Designing a minibinder against an HK97 gp10 family phage protein

A tyrosine on one of the target's helices marks this site, its ring surrounded by hydrophobic side chains from the starting binder. The target is an HK97 gp10 family phage protein from Hyphomicrobiales, and the binder is an 88-residue miniprotein whose second strand pairs with a target strand. All structures and outcomes here are computed predictions, not measurements.

Target sequence: MANDGLDDLMKAFDRVKKAPRDAVLKALATSAESIASTQRALAPEDTGALKDSITVTLPGQSTPPYSQPGGNRVAGDNEVIITVGDTDTRYPHLVEYGTSKTDAQPFFWPGFRLQRKRAQQRIDRAGRKALRDAWDGKSSE

Starting binder: MRRYRPPAHVEAFTPEAVARLPEEVRRLMREAAERLGDPEANPGMAFFEALEGADPATRREMVEAVERANGGPLRLSLSLSVEEEDDD

Structure prediction before any mutation:
């Protein structure tokens, strides 16, 4: 005889496991866009090619060419990637860190630093809220 | 219960690459992580913070050390990810 109570409990566990993941992935994407927006605002003033190469890559998607060693990378299932660089913008690290002849004009790490705490709080809140909603009975019937 | 952890990934800073950095660079990064208030700070953040405190010659040496450990140009990449822990 099947145990309907056990089966219901296992389904509740599945909802709890899945709900925080979906909510957290949305919060990751929102946080990544906020970081990227801040990075673009800090990037040196010029034609904007550097700003345009700042890219947010969602799970399962590929980063732009020249954004990684060997070309590009596919974001994992639980991962959002922020990169700078593409076919037209190959040397953003020289802007960020400077060279022997030019001073650094950092934008990438400062943009992340400015948003880091807010991003973590957003991700944490989204996960806790989704877990709480899934557990508290919107789905327990 | 699920727990979520902040991302700790910068392409150039695998554990193996960090281990290959000169001890002085690693020390500066640890000091920078302490200034950030997070001893387990993202290695890229720690590296950038350490660079901000360095004179131009030291900054250049630090970047070159990371590029040698990485085997190529330092990329500007940041992964935001979460890791789920199993329930007991």

Every change is made in the binder, and each design is built from, and compared with, the best design so far.

1. Would p.Pro6Leu, p.Leu76Ile and p.Leu78Lys together be expected to raise or lower binding? Result: Lower it sharply, most likely. Binder Leu76 and Leu78 originally lie on a largely hydrophobic surface that includes target Tyr97, Phe108, Trp109 and Phe112, but the variant cannot be placed reliably. Burying a charged lysine there could be costly, though this design cannot separate the three changes.

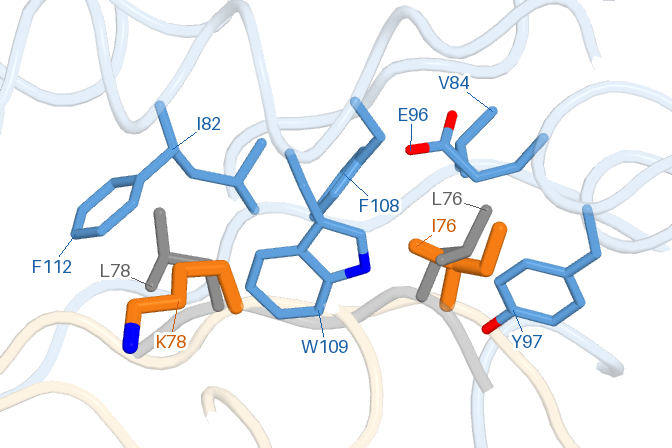
Binder changes p.Leu76Ile and p.Leu78Lys, with old side chains gray, new ones orange, and target residues including Tyr97, Phe108 and Trp109 blue. These views use one predicted model apiece and draw its polar contacts as dashes; only those that persist from model to model count as bonds in the text.

2. Is p.Leu76Val expected to increase affinity? Result: No; a large decrease is expected. Binder Leu76 pairs its backbone with target Val84 and nestles among target Pro92, His93, Glu96, Tyr97 and Phe108. With valine, no dependable complex emerges, suggesting that this pocket needs leucine's reach and shape.

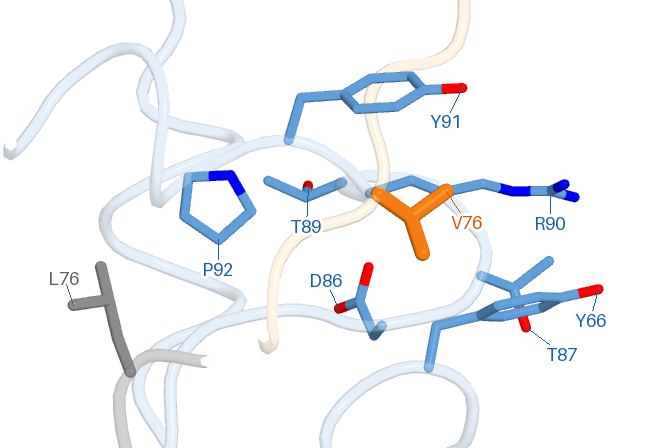
The p.Leu76Val variant laid onto the earlier design's pose, with target Tyr66, Arg90, Tyr91 and Pro92.

3. Suppose p.Ser81Thr is introduced: what happens to binding? Result: Predicted binding stays about the same. Either side chain rests against target Glu79 from the binder's second strand, so the extra methyl seems to offer little. Serine stays.

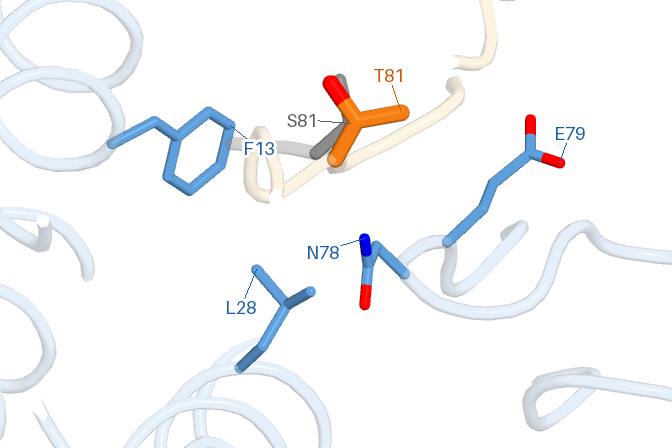
The p.Ser81Thr change beside target Leu28, Asn78 and Glu79.

4. Does the p.Pro6Leu variant bind more tightly than the best design so far? Result: Yes, it is predicted to, and the change is kept. In the binder's first strand, proline only grazes target Gln120. Leucine lies against target Ala119, Gln120 and Ile123 and makes a backbone hydrogen bond to Gln120. Its longer side chain and its backbone NH, which proline lacks, may both help.

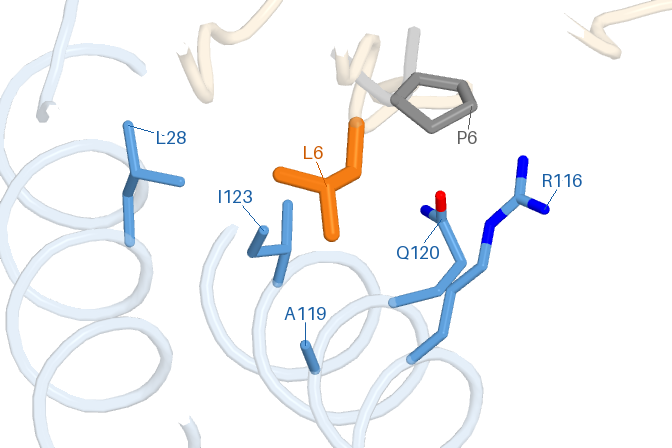
The p.Pro6Leu change beside target Ala119, Gln120 and Ile123.

5. Does p.Leu80Trp make the association less stable? Result: Yes, the modelled association is less stable. Binder Leu80, on the second strand, touches target Ala32 and Ile82. Tryptophan instead spreads to target residues including Leu28, Phe112 and Ala119, while binder Leu6 loses its contact with target Ala119 and its hydrogen bond to Gln120. The large ring may crowd the first strand.

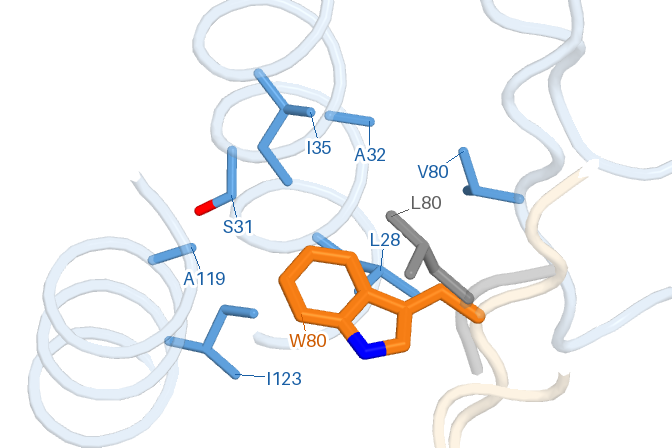
The p.Leu80Trp change among target Leu28, Ile35, Ala119 and Ile123.

6. Is binding worse or better with p.Leu78Ile? Result: Worse, as computed. Isoleucine keeps the strand pairing with target Ile82 and the contacts with target Phe108 and Phe112, and adds Trp109. These contacts do not explain the decline, although branching next to the backbone may suit this aromatic surface less well.

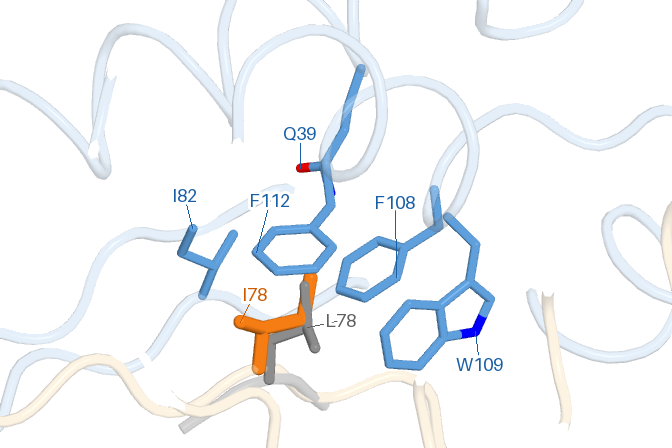
The p.Leu78Ile change beside target Phe108, Trp109 and Phe112.

7. Would p.Pro7Ala, p.Ala8Pro and p.Ser81Gly together be expected to raise or lower binding? Result: Raise it greatly, most likely, and all three are carried forward. Locally, little differs: binder position 7 has no lasting target contact, position 8 still meets target Phe112, and position 81 only brushes the surface. Binder Tyr4, however, gains contact with target Ile123 and a backbone hydrogen bond to target Asp124. The first strand may sit better, but no single change can be credited.

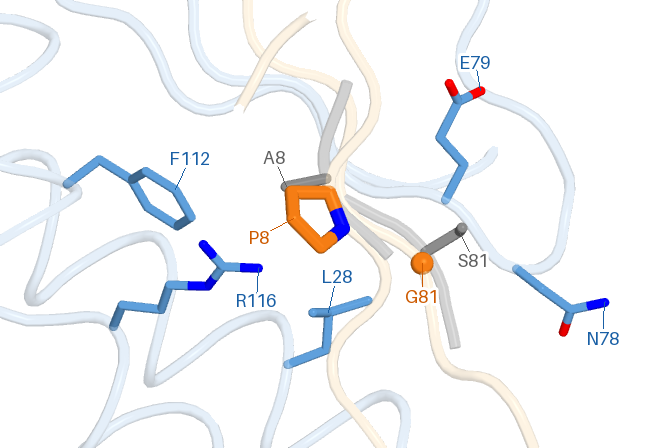
The p.Ala8Pro and p.Ser81Gly changes with target Leu28, Asn78 and Phe112.

8. Is p.Leu80Arg expected to increase affinity? Result: No; a steep decrease is expected. Leucine sits against target Ala32 and Ile82, whereas the arginine variant finds no convincing placement. A long, charged side chain probably fits poorly in this nonpolar space.

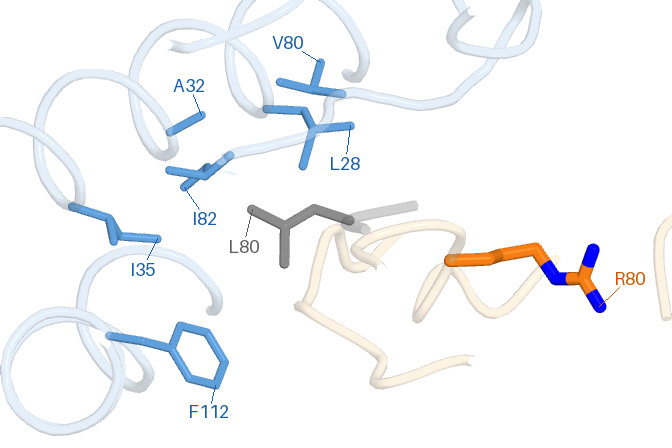
The p.Leu80Arg variant laid onto the earlier design's pose, near target Leu28, Ala32 and Ile82.

9. If p.Leu6Val is introduced, what happens to binding? Result: Predicted binding decreases. Valine keeps the backbone hydrogen bond to target Gln120 and still touches target Ile123, but no longer reaches target Phe112. Side-chain length therefore seems to matter here, beyond what the backbone provides.

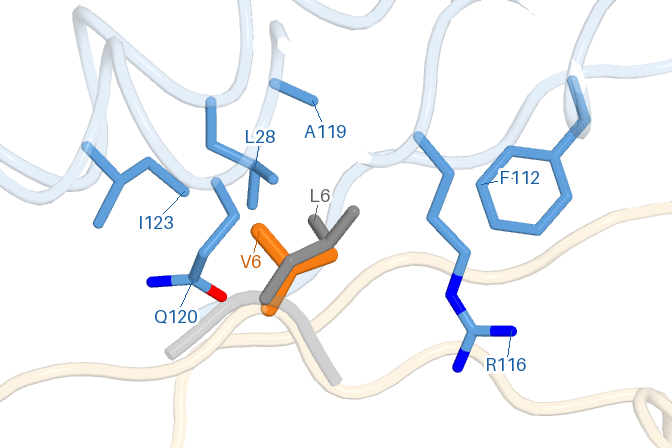
The p.Leu6Val change beside target Phe112, Gln120 and Ile123.

10. Does the p.Ser77Thr variant bind more tightly than the best design so far? Result: Yes, tighter binding is predicted, and the change is kept. On the second strand, threonine preserves serine's hydrogen bond to target Gln68 and also packs against that residue. The added methyl, and threonine's general preference for strands, plausibly account for the gain.

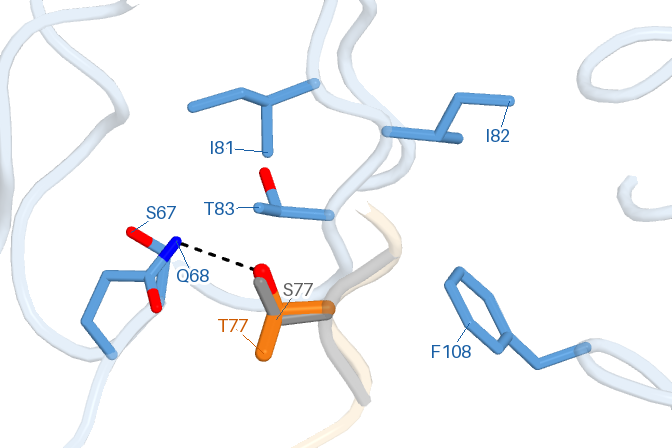
The p.Ser77Thr change beside target Gln68 and Thr83.

11. Does p.Thr77Val make the association less stable? Result: Yes, it is expected to become less stable. Valine has nearly threonine's shape and touches target Gln68 and Thr83, but its side chain cannot hydrogen-bond to Gln68. The position appears to do best with a hydroxyl and a methyl together.

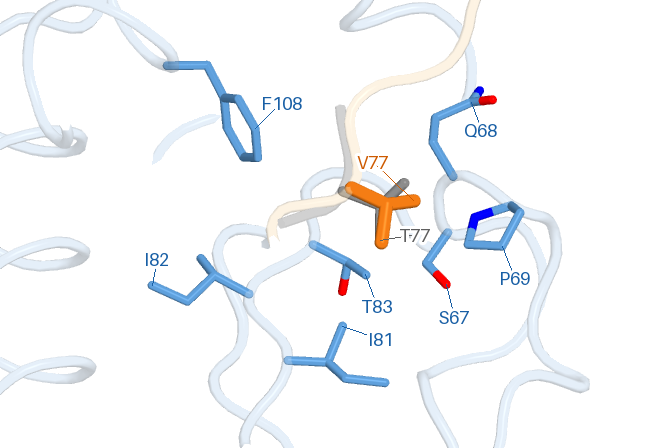
The p.Thr77Val change beside target Gln68, Pro69 and Thr83.

12. Is binding worse or better with p.Leu80Phe? Result: Worse, by prediction. Phenylalanine retains the backbone pairing with target Val80 and the contact with target Ile82, and also reaches target Leu28 and Ile35. As with tryptophan, broader contact brings no benefit, which suggests that a rigid ring fits less comfortably than leucine.

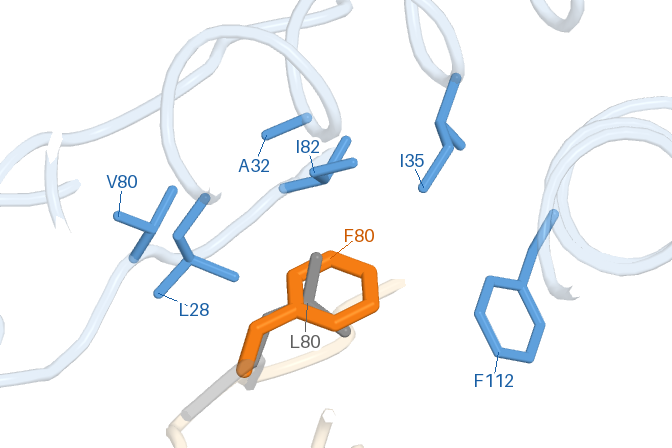
The p.Leu80Phe change among target Leu28, Ile35 and Ile82.

13. Would p.Val82Thr be expected to raise or lower binding? Result: Neither; it would likely leave binding about the same. Threonine, late in the second strand, meets target Val24, Leu28 and Ile123 just as valine does. Similar shape apparently suffices despite the polar hydroxyl. Valine is retained.

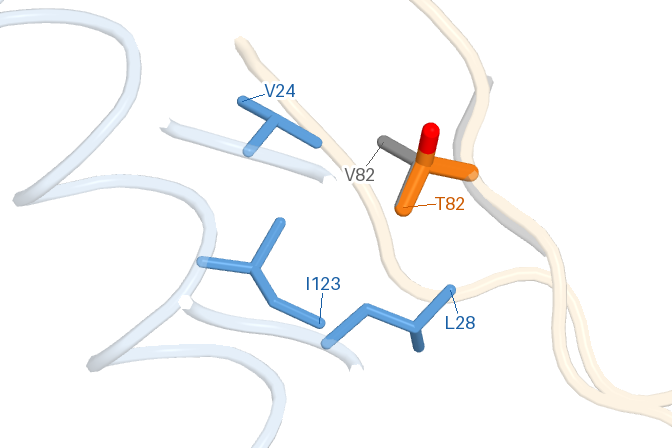
The p.Val82Thr change against target Val24, Leu28 and Ile123.

14. Are p.Arg60Ala, p.Leu76Ala and p.Leu78Ile together expected to increase affinity? Result: No; a large decrease is expected. Binder position 60, in a helix, loses target Ser100, and position 78 loses target Trp109. Binder Ala76 keeps its backbone pairing but, of leucine's pocket, packs only against target Phe108. The emptied pocket is a plausible cause, given design 2, but the other changes may contribute.

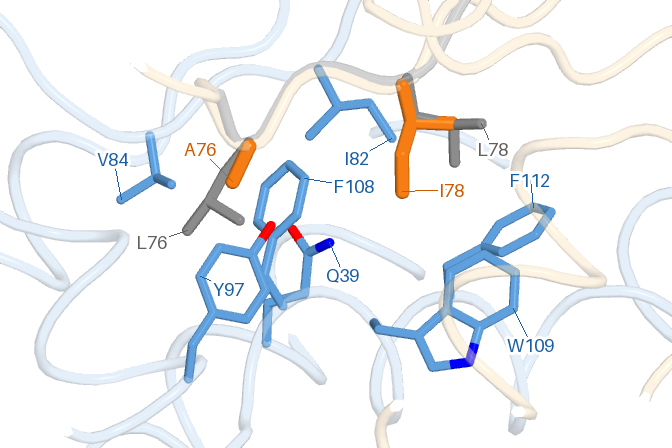
The p.Leu76Ala and p.Leu78Ile changes with target Tyr97, Phe108 and Trp109.

15. Suppose p.Glu49Arg, p.Leu74Arg and p.Val82Ala are introduced: what happens to binding? Result: Predicted binding falls sharply. Reversing the charge at binder helix position 49 removes a salt bridge with target Arg113. Binder loop position 74 loses its packing and backbone hydrogen bond with target Tyr97, and binder Ala82 scarcely reaches target Val24, Leu28 and Ile123. Any of these losses could matter.

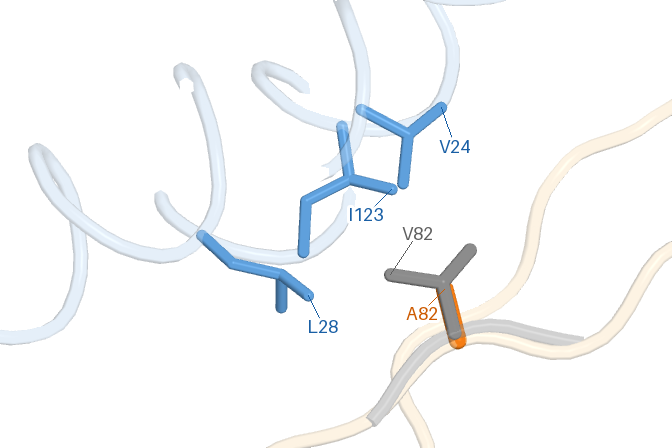
The p.Val82Ala change with target Val24, Leu28 and Ile123.

16. Does the p.Arg75Lys variant bind more tightly than the best design so far? Result: No; modelled binding is much weaker. From the loop before the second strand, binder Arg75 hydrogen-bonds to the backbone of target Tyr66 and Arg90. Lysine keeps the charge and the contacts with target Gln68 and Pro69 but loses those bonds. Arginine's forked guanidinium group probably bridges backbone sites that a single amine cannot.

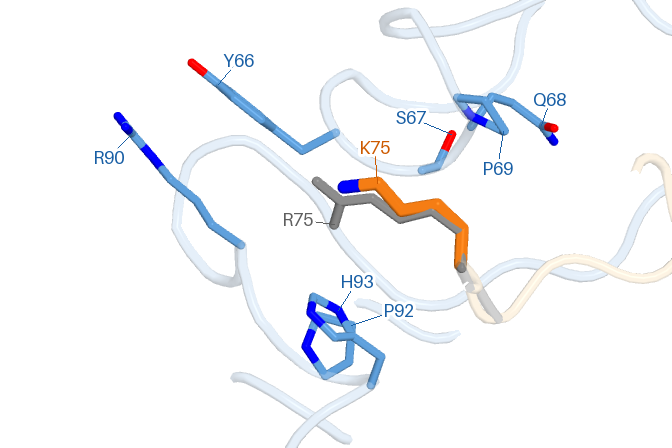
The p.Arg75Lys change among target Tyr66, Gln68, Pro69 and Arg90.

17. Does p.Val82Ile make the association less stable? Result: No, computed stability is about the same, and valine stays. Isoleucine touches the same target Val24, Leu28 and Ile123, so this patch seems to accept an extra carbon without rewarding it.

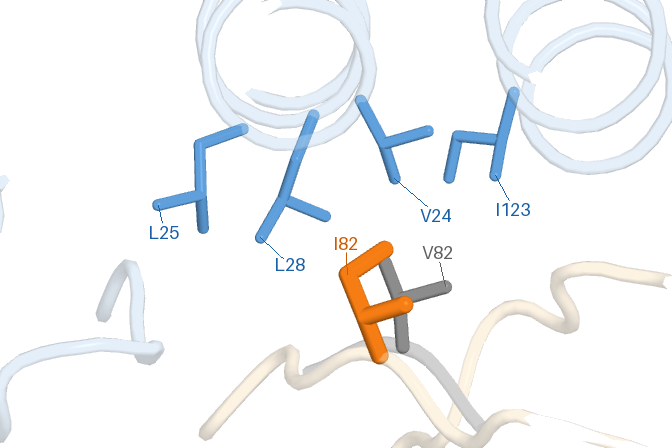
The p.Val82Ile change against target Val24, Leu28 and Ile123.

18. Is binding worse or better with p.Tyr4Phe? Result: It is predicted to be worse. The first-strand ring still lies against target Pro20, Val24, Ile123, Gly127 and Arg128, and adds Leu131. However, its backbone hydrogen bond to target Gln120 disappears, as does the bond from binder Arg75 to target Arg90. The missing hydroxyl may alter how the binder sits, though the contacts show no direct role for it.

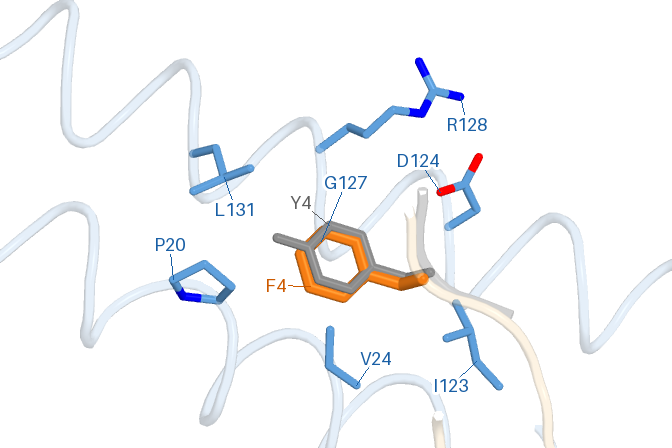
The p.Tyr4Phe change among target Pro20, Val24, Ile123 and Arg128.

The best design overall is design 10, which carries p.Pro6Leu, p.Pro7Ala, p.Ala8Pro, p.Ser77Thr and p.Ser81Gly. Its interface is modelled with confidence, and its predicted binding is far better than that of the starting binder.

Final binder: MRRYRLAPHVEAFTPEAVARLPEEVRRLMREAAERLGDPEANPGMAFFEALEGADPATRREMVEAVERANGGPLRLTLSLGVEEEDDD

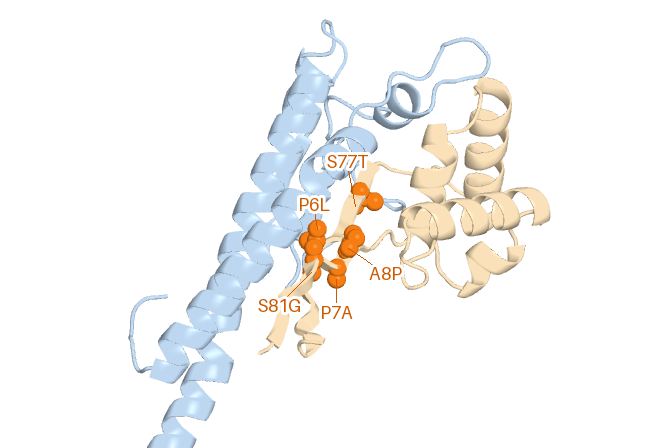
The whole final complex, with the target pale blue, the binder pale orange, and side chains that differ from the start as orange spheres.

The predictions favor a binder that pairs a strand with target Val80, Ile82 and Val84 and presents leucines along it: Leu76 in the pocket by target Tyr97, Leu78 on target Phe108, Trp109 and Phe112, and Leu80 against target Ile82. Beside these, they favor binder Arg75 for bonding to the target backbone and Thr77 for both bonding and packing with target Gln68. On the first strand, they favor binder Tyr4 and Leu6 against the target helix bearing Gln120 and Ile123. Binder Ala7, Pro8 and Gly81 are supported only as a set, while position 82 accepts valine, threonine or isoleucine.

In the binder, the predictions argue against valine at positions 6, 76 and 77, isoleucine at 78, aromatic rings or arginine at 80, lysine at 75 and phenylalanine at 4. They reward side chains of the right shape and hydrogen-bonding ability over those that simply touch more of the target.